Variants of a minibinder against a glutamate ABC transporter substrate-binding protein

The starting design is a 64-residue helical minibinder modelled against a glutamate ABC transporter substrate-binding protein from Streptomycetaceae. All structures and binding effects described here are computed predictions, not experimental measurements.

Target sequence: MPTPGGAMPSGTAMARIVKRGRLIVGVDQNTYLFGYRNSDTGQLDGLDIDLVREISRALFGRPDRVQFKTVPSARRIEILQRGQVDLVAHSMTITCERMEQVLFSSDYLDSGQRVLVTDSSPVKTLADLAGQKVCTAQGTTSLTELRRARPAVRPVAVADWTDCLLQLQLGDVAAVSTTDNVLAGLSAQDPATRITGPRFTYEPHGIAVSKSTPELVRFVNGVLAHLRASGALRALHERWLGPYGNFYPPAPRYRD

Starting binder sequence: MTREEFREKLKKMYEERISGLTEEQQKRLKDNFSFLMFKFDFGKSEEFLFDQGERYLKILEEEN

Backbone model:
């Protein structure tokens, strides 16, 4: 278990981060409940943001030693590989393909791809969207799955999730499709929408770390294990997701 | 424009036509208003957002 505010082993990423005085994290600012700019405070909020604050607490003994760098979904791996951030906490699905490029923490949320429609829509499942435009985000597992859909749909890829909601409201697309935790955030922003159909993928979410600093992913895993054991991870899920469905913290699955 | 100027202008656009909408449509319009304010705070242009609001209002009116 990591010791908050304690000495870090020399030569590690954690020691360098502590010496620098701040953790630098790639995050979202457009995914309500997870990584979004709170318009009342001007501050970033959400489940991913609070997890980062807990990592800061483990490194520095306080939650506020973080420099957030907002990044679109499509650039999450790039910013990490270029060394511009120490880690990425960005509702990021763990996949075998992505694990070839970065390391992932244990999963802190398990989700699955579903569909968001207007309340007036007759759509019940992805199959009902055959031939129709379905909005999702560039650089996501959701886009990959829509391209594989049978019967085929017409994916529309955007940079920011909230642009999908605008298109849905205007009838420019028939649906939005992504993981149901993200859809919950969109539905919270427009209660005249509903999530429909079953999960058609398994989407574990993890914090991404550069392959050059494997000790850092092990440190993050220790933080997550502590949050699970103390009940703090469940409390974060309840705080952000409790009003919107049954999202429970998963048992850990370690991936190095 | 300032956030308050944008808010008041959007509010005025919606208020002029709200009486033609059902209670359910008015609730949807209120949620759309809040969402457009959210997008304004993240730097979407005022002209784009007014156009989106006008288009949404037309959709609601055409349902009747």
């Amino acid at each position: 278990m990591p010791t908050p505010g304690g000495a870090m082993p020399s030569g590690t990423a954690m020691a360098r981060i502590v010496k620098r005085g701040r953790l630098i994290v790639g995050v979202d600012q457009n995914t309500y409940l997870f990584g979004y700019r709170n318009s009342d405070t001007g501050q970033l909020d959400g489940l991913d943001i609070d997890l980062v604050r807990e990592i800061s607490r483990a490194l520095f003994g306080r939650p506020d030693r973080v420099q957030f760098k907002t990044v679109p979904s499509a650039r999450r791996i790039e910013i990490l590989q270029r060394g511009q951030v120490d880690l990425v906490a960005h509702s990021m699905t763990i996949t075998c393909e992505r694990m070839e490029q970065v390391l992932f923490s244990s999963d802190y949320l398990d989700s699955g791809q579903r569909v968001l429609v207007t309340d007036s829509s007759p759509v019940k499942t992805l199959a009902d969207l055959a031939g129709q435009k379905v909005c999702t985000a560039q650089g996501t597992t959701s886009l990959t799955e829509l391209r594989r859909a049978r019967p085929a749909v017409r994916p529309v890829a955007v940079a920011d999730w909230t642009d999908c909601l605008l298109q849905l409201q205007l009838g420019d697309v028939a649906a939005v499709s992504t993981t149901d935790n993200v859809l919950a955030g969109l539905s919270a922003q427009d209660p005249a929408t509903r999530i429909t159909g079953p999960r058609f993928t398994y989407e574990p979410h993890g914090i991404a770390v550069s392959k050059s600093t494997p000790e850092l992913v092990r440190f993050v895993n220790g933080v997550l294990a502590h949050l699970r054991a103390s009940g703090a991870l469940r409390a974060l899920h309840e705080r952000w997701l409790g009003p919107y469905g049954n999202f429970y913290p998963p048992a850990p699955r370690y991936r190095d | 424009m300032t956030r308050e100027e944008f808010r008041e202008k959007l509010k005025k656009m919606y208020e002029e036509r709200i009486s033609g909408l059902t209670e359910e449509q008015q609730k949807r319009l209120k949620d759309n208003f809040s969402f457009l304010m959210f997008k304004f705070d993240f730097g979407k242009s005022e002209e784009f957002l007014f156009d989106q609001g006008e288009r949404y209002l037309k959709i609601l009116e055409e349902e009747n």

The binder lays its second and third helices against a helical patch of the target that includes T162, L165, L166, Q169 and L170. The target's acidic D163, D172 and D190 border this patch. Binder helix 2 also reaches target P191 and A192 at one end, and target Q29, N30, Y36, R37 and S39 at the other. Edits always name binder residues. Each variant is built on and compared with the reference, the best design up to that point.

(1) F42N makes the design bind the target far better in the prediction. F42, at the end of helix 2, rests against target Q29, N30 and R37, whereas asparagine only grazes them. Nearby, binder D41 gains a hydrogen bond to target S39. This polar edge probably suits a small amide better than a bulky hydrophobic ring. The variant becomes the reference.

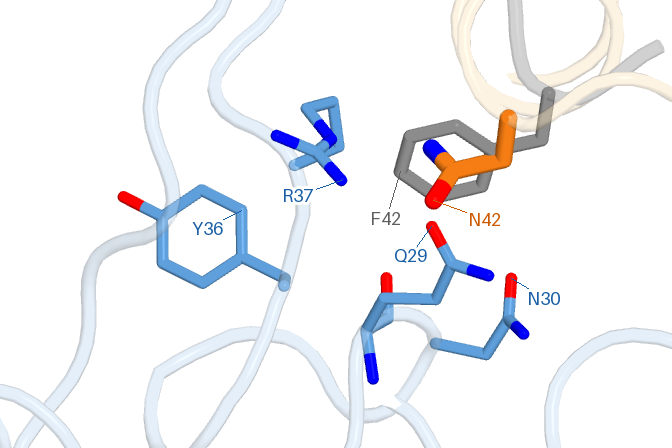
F42N beside target Q29, N30, Y36 and R37, with the old side chain in gray, the new one in orange and target residues in blue. Here and below, any dashes link polar atoms that lie close in one sampled model; the text goes by what most predictions agree on, which may be fewer bonds.

(2) Against the reference, F35W with Q52M likely loses on binding by a wide margin. F35 on helix 2 sits against target T162, L165, L166 and Q189, while Q52 on helix 3 skims target L166 and L170. The variant cannot be placed reliably on the target, so its contacts offer no explanation, although tryptophan may be too large for this central site. Neither edit is kept.

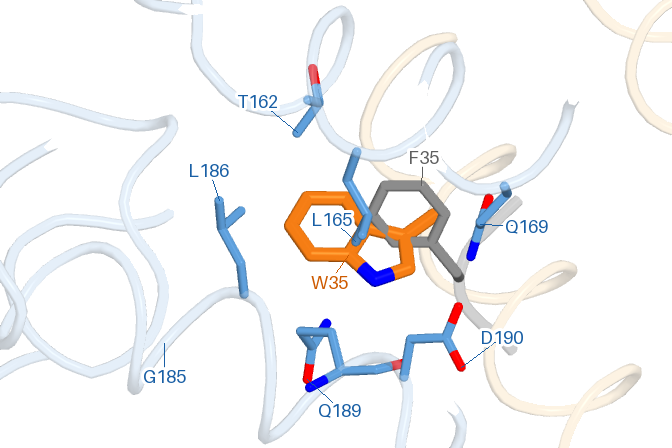
F35W with target T162, L165, Q169, L186 and Q189.

(3) The variant carrying L36I and F48Y is predicted to leave affinity about the same. Position 36 on helix 2 gives up a marginal contact with target L166, while tyrosine at 48 on helix 3 meets that leucine as phenylalanine does. Either ring appears able to cover it. The reference stands.

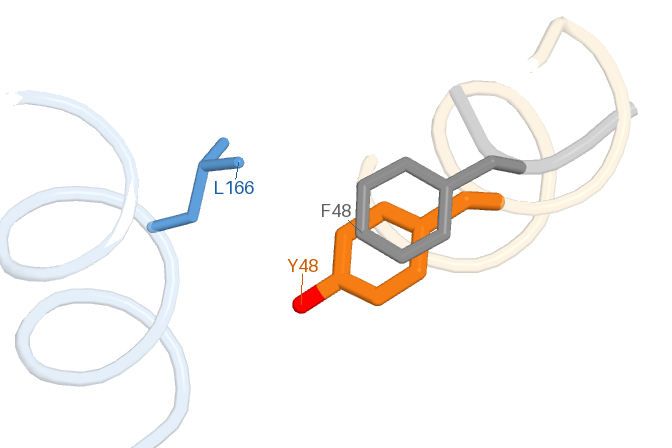
F48Y beside target L166.

(4) Q52M alone makes little difference to modelled binding. Methionine settles against target L166 and L170, which glutamine hardly reaches, but the added nonpolar contact brings no evident benefit and the edit is dropped. This result points to F35W as the likely cause of the loss in variant 2.

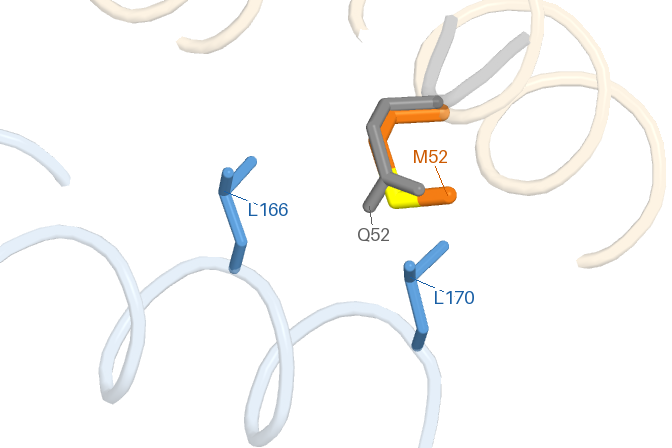
Q52M beside target L166 and L170.

(5) Against the reference, K39L with I59K is expected to win on binding. On helix 2, K39 forms a hydrogen bond to target T162 and a salt bridge with target D163. Leucine gives up both and lies against target T162 and L166. On helix 3, lysine at 59 keeps isoleucine's contact with target L170 and also reaches Q169. Leucine may better match the nonpolar centre, and lysine the acidic surroundings, but their contributions are not separated. Both are carried forward.

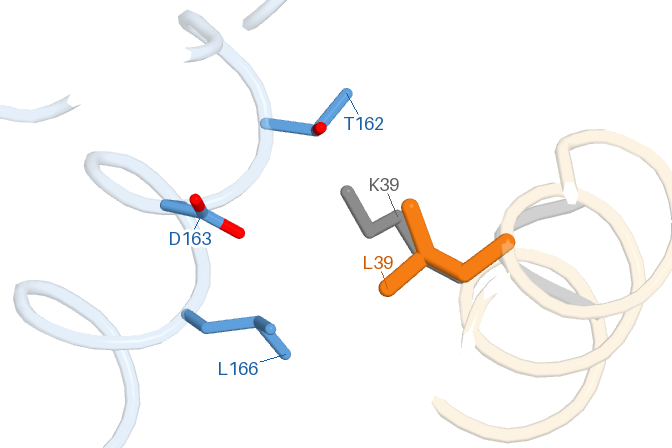
K39L with target T162, D163 and L166.

(6) The combination of N42F and K44Q is predicted to lower affinity sharply. Phenylalanine again presses on target Q29 and N30, and glutamine at loop position 44 loses the lysine's salt bridge with target D163. Variant 1 suggests that the returning ring is costly, and leaving the aspartate unpaired may add to the penalty. The reference is unchanged.

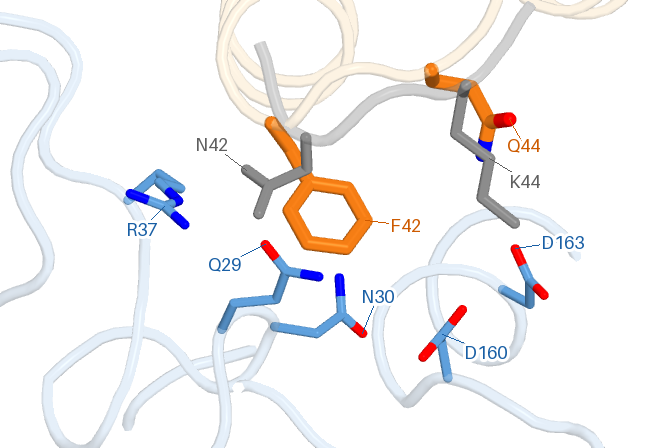
N42F and K44Q with target Q29, N30, R37, D160 and D163.

(7) F48L and K59E together make predicted binding far worse. F48 covers target L166 and K59 lies along target Q169 and L170, but neither replacement holds a steady contact. Binder N32 also loses its hydrogen bond to target Q169. Leucine may lack the ring's reach, and glutamate may be disfavored by the acidic border. Both edits are discarded.

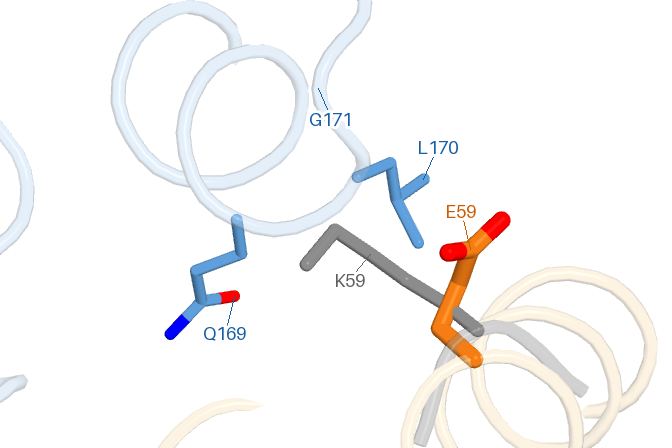
K59E with target Q169, L170 and G171.

(8) Compared with the reference, Y56T likely loses heavily on binding. The tyrosine on helix 3 spans target Q169 and L170, while threonine only brushes L170, and binder R28 slips off target A192. This single edit suggests that position 56 needs a side chain large enough to reach the target helix. Y56 stays.

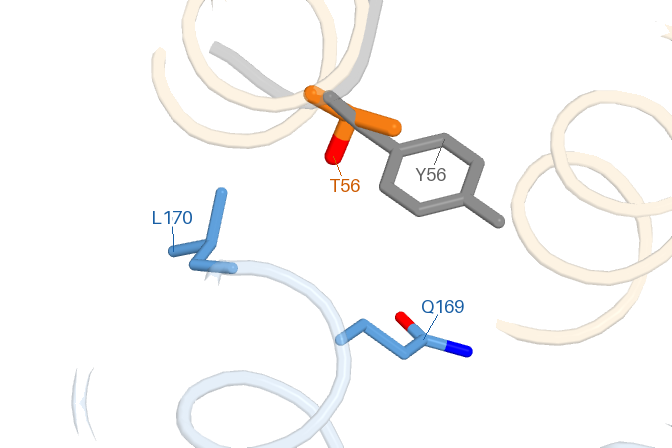
Y56T beside target Q169 and L170.

(9) The variant with F38S and L39F is computed to be strongly affinity-lowering. In the reference, these helix 2 neighbours share the target surface, F38 meeting its Y36 and Q189, and L39 its T162 and L166. No dependable bound arrangement emerges for the variant, so a gap at 38 and crowding at 39 remain conjecture. Neither edit is retained.

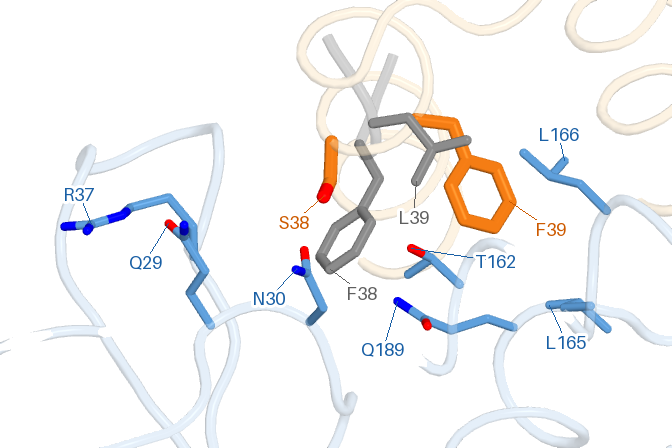
F38S and L39F with target Q29, N30, R37, T162, L165, L166 and Q189.

(10) D31Y and F35L make the design bind better in the model. On helix 2, D31 touches only target P191, whereas tyrosine extends across target D190, P191 and A192 and removes a negative charge from their vicinity. Leucine at 35 keeps target T162, L165 and L166 but lets go of Q189. Elsewhere, binder R3 gains a hydrogen bond to target S39, and binder L36 closes on target L166. Broader loop coverage or an easier central fit could account for the gain. Both edits enter the reference.

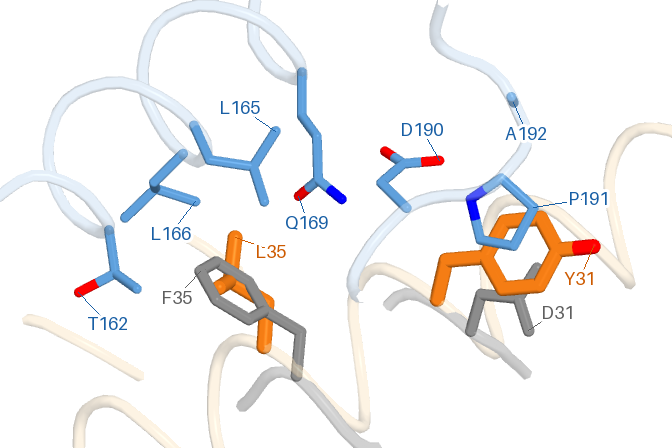
F35L and D31Y with target T162, L165, L166, Q169, D190, P191 and A192.

(11) Against the reference, L35W with F38M is expected to lose badly on binding. Tryptophan keeps leucine's contacts, adds target L186 and Q189, and hydrogen-bonds to the backbone of target T162. Methionine, however, gives up F38's contacts with target N30, Y36 and T162, and binder D41 and N42 lose their links to target S39 and N30. The large indole may displace helix 2, in keeping with variant 2, or the missing ring at 38 may be responsible. The pair is dropped.

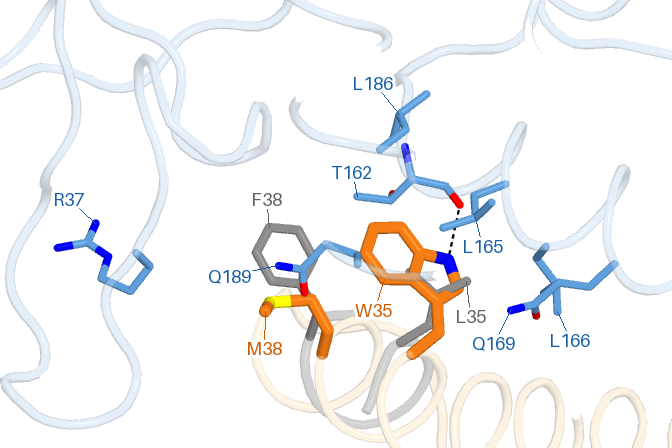
L35W and F38M with target R37, T162, L165, L166, Q169, L186 and Q189.

(12) The R28I and K44D variant is predicted to be affinity-lowering. Isoleucine at 28 on helix 2 retains little of arginine's contact with target A192. Aspartate at 44 replaces the salt bridge to target D163 with two neighbouring negative charges. Repulsion is a plausible cause, though it is not isolated from the lost packing. The reference holds.

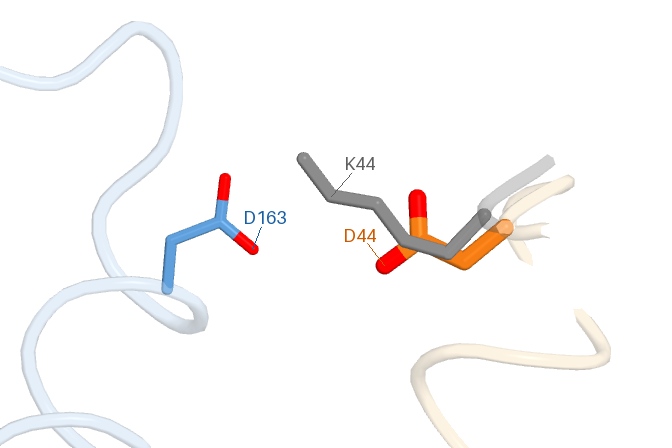
K44D beside target D163.

(13) R3G makes no appreciable difference to predicted binding. Glycine on helix 1 loses the arginine's hydrogen bond to target S39, which suggests that this peripheral bond contributes little. The edit is not carried forward.

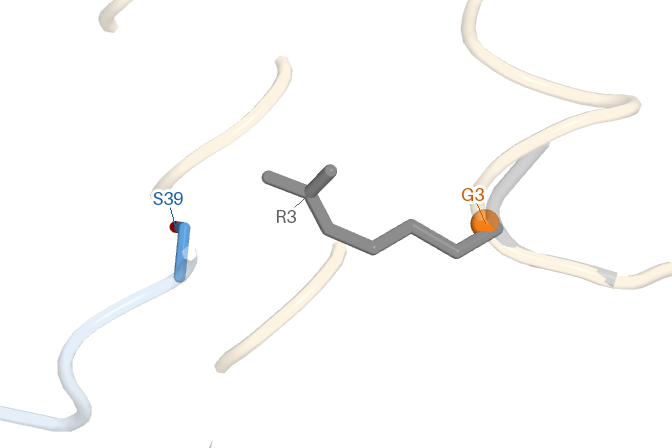
R3G near target S39.

(14) Against the reference, F38H with K59Q likely ties on binding. Histidine loses target Y36 but stays against target N30 and T162, adding a hydrogen bond to N30. Glutamine keeps lysine's contact with target L170 and hydrogen-bonds to the backbone of target Q169. A polar ring at 38 and a long neutral side chain at 59 seem to be adequate substitutes, at least together. The reference is retained.

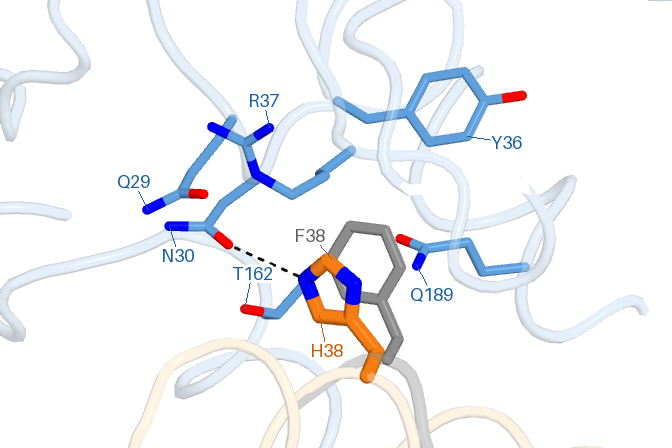
F38H with target Q29, N30, Y36, R37, T162 and Q189.

(15) The variant combining N32E and Q52R is computed to lower affinity greatly. Glutamate at 32 on helix 2 preserves the hydrogen bond to target Q169 but brings a negative charge close to target D190, and binder Y31 loses target D190 and A192. Arginine at 52 shifts from target L166 to L170 and forms a salt bridge with target D172. Repulsion and disturbed loop packing may outweigh that new bridge. Neither edit is kept.

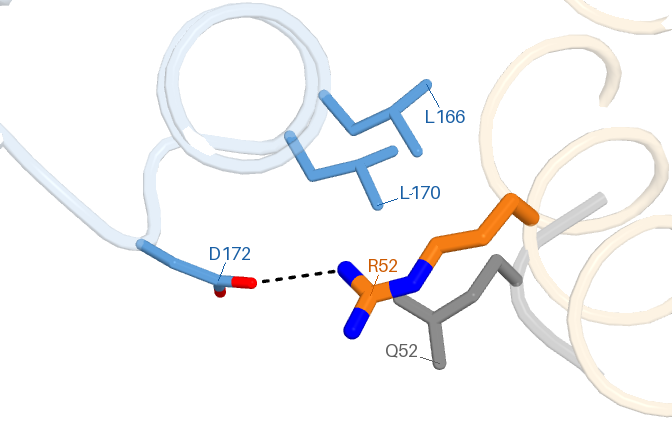
Q52R with target L166, L170 and D172.

(16) N32Y and Y56F make modelled binding worse. Tyrosine at 32 trades the hydrogen bond to target Q169 for packing against target L166 and Q169, while phenylalanine at 56 still covers target Q169 and L170. Binder R28 and Y31 both lose target A192, and Y31 also loses target D190. Bulk at 32 may unsettle this end of helix 2, although a role for the lost hydroxyl at 56 cannot be excluded. The reference does not change.

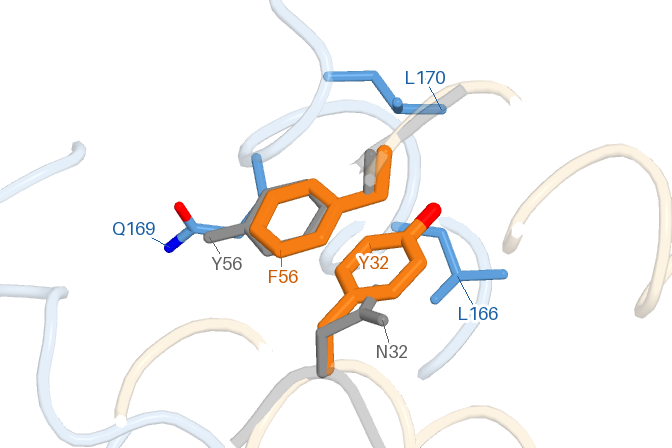
N32Y and Y56F with target L166, Q169 and L170.

The best design overall is variant 10, which carries D31Y, F35L, K39L, F42N and I59K. Its interface is modelled with confidence, and it is predicted to bind far better than the starting design.

Final binder sequence: MTREEFREKLKKMYEERISGLTEEQQKRLKYNFSLLMFLFDNGKSEEFLFDQGERYLKKLEEEN

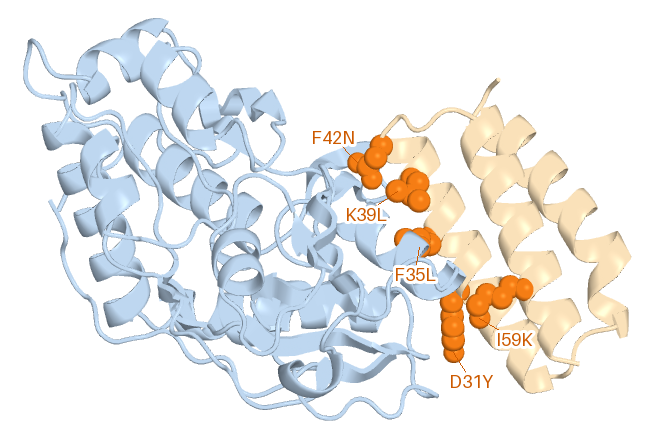
The final complex, with the target in pale blue, the binder in pale orange and the side chains that differ from the start as orange spheres.

For this target, the predictions favor a binder with moderately sized hydrophobic side chains at the centre and rings around them. Leucines at 35 and 39 cover the patch around target T162 and L166. Aromatic residues at 31, 38, 48 and 56 reach the target's P191 loop, N30, L166 and L170, respectively. At the margins, the favored side chains are a small polar one at 42, a neutral hydrogen-bonding amide at 32, lysine at 44 opposite target D163, and lysine or glutamine at 59. The predictions argue most directly against phenylalanine at 42 and a short residue such as threonine at 56. Paired edits also caution against tryptophan at 35, bulk at 32, removing the rings at 38 or 48, and negative charge at 32, 44 or 59.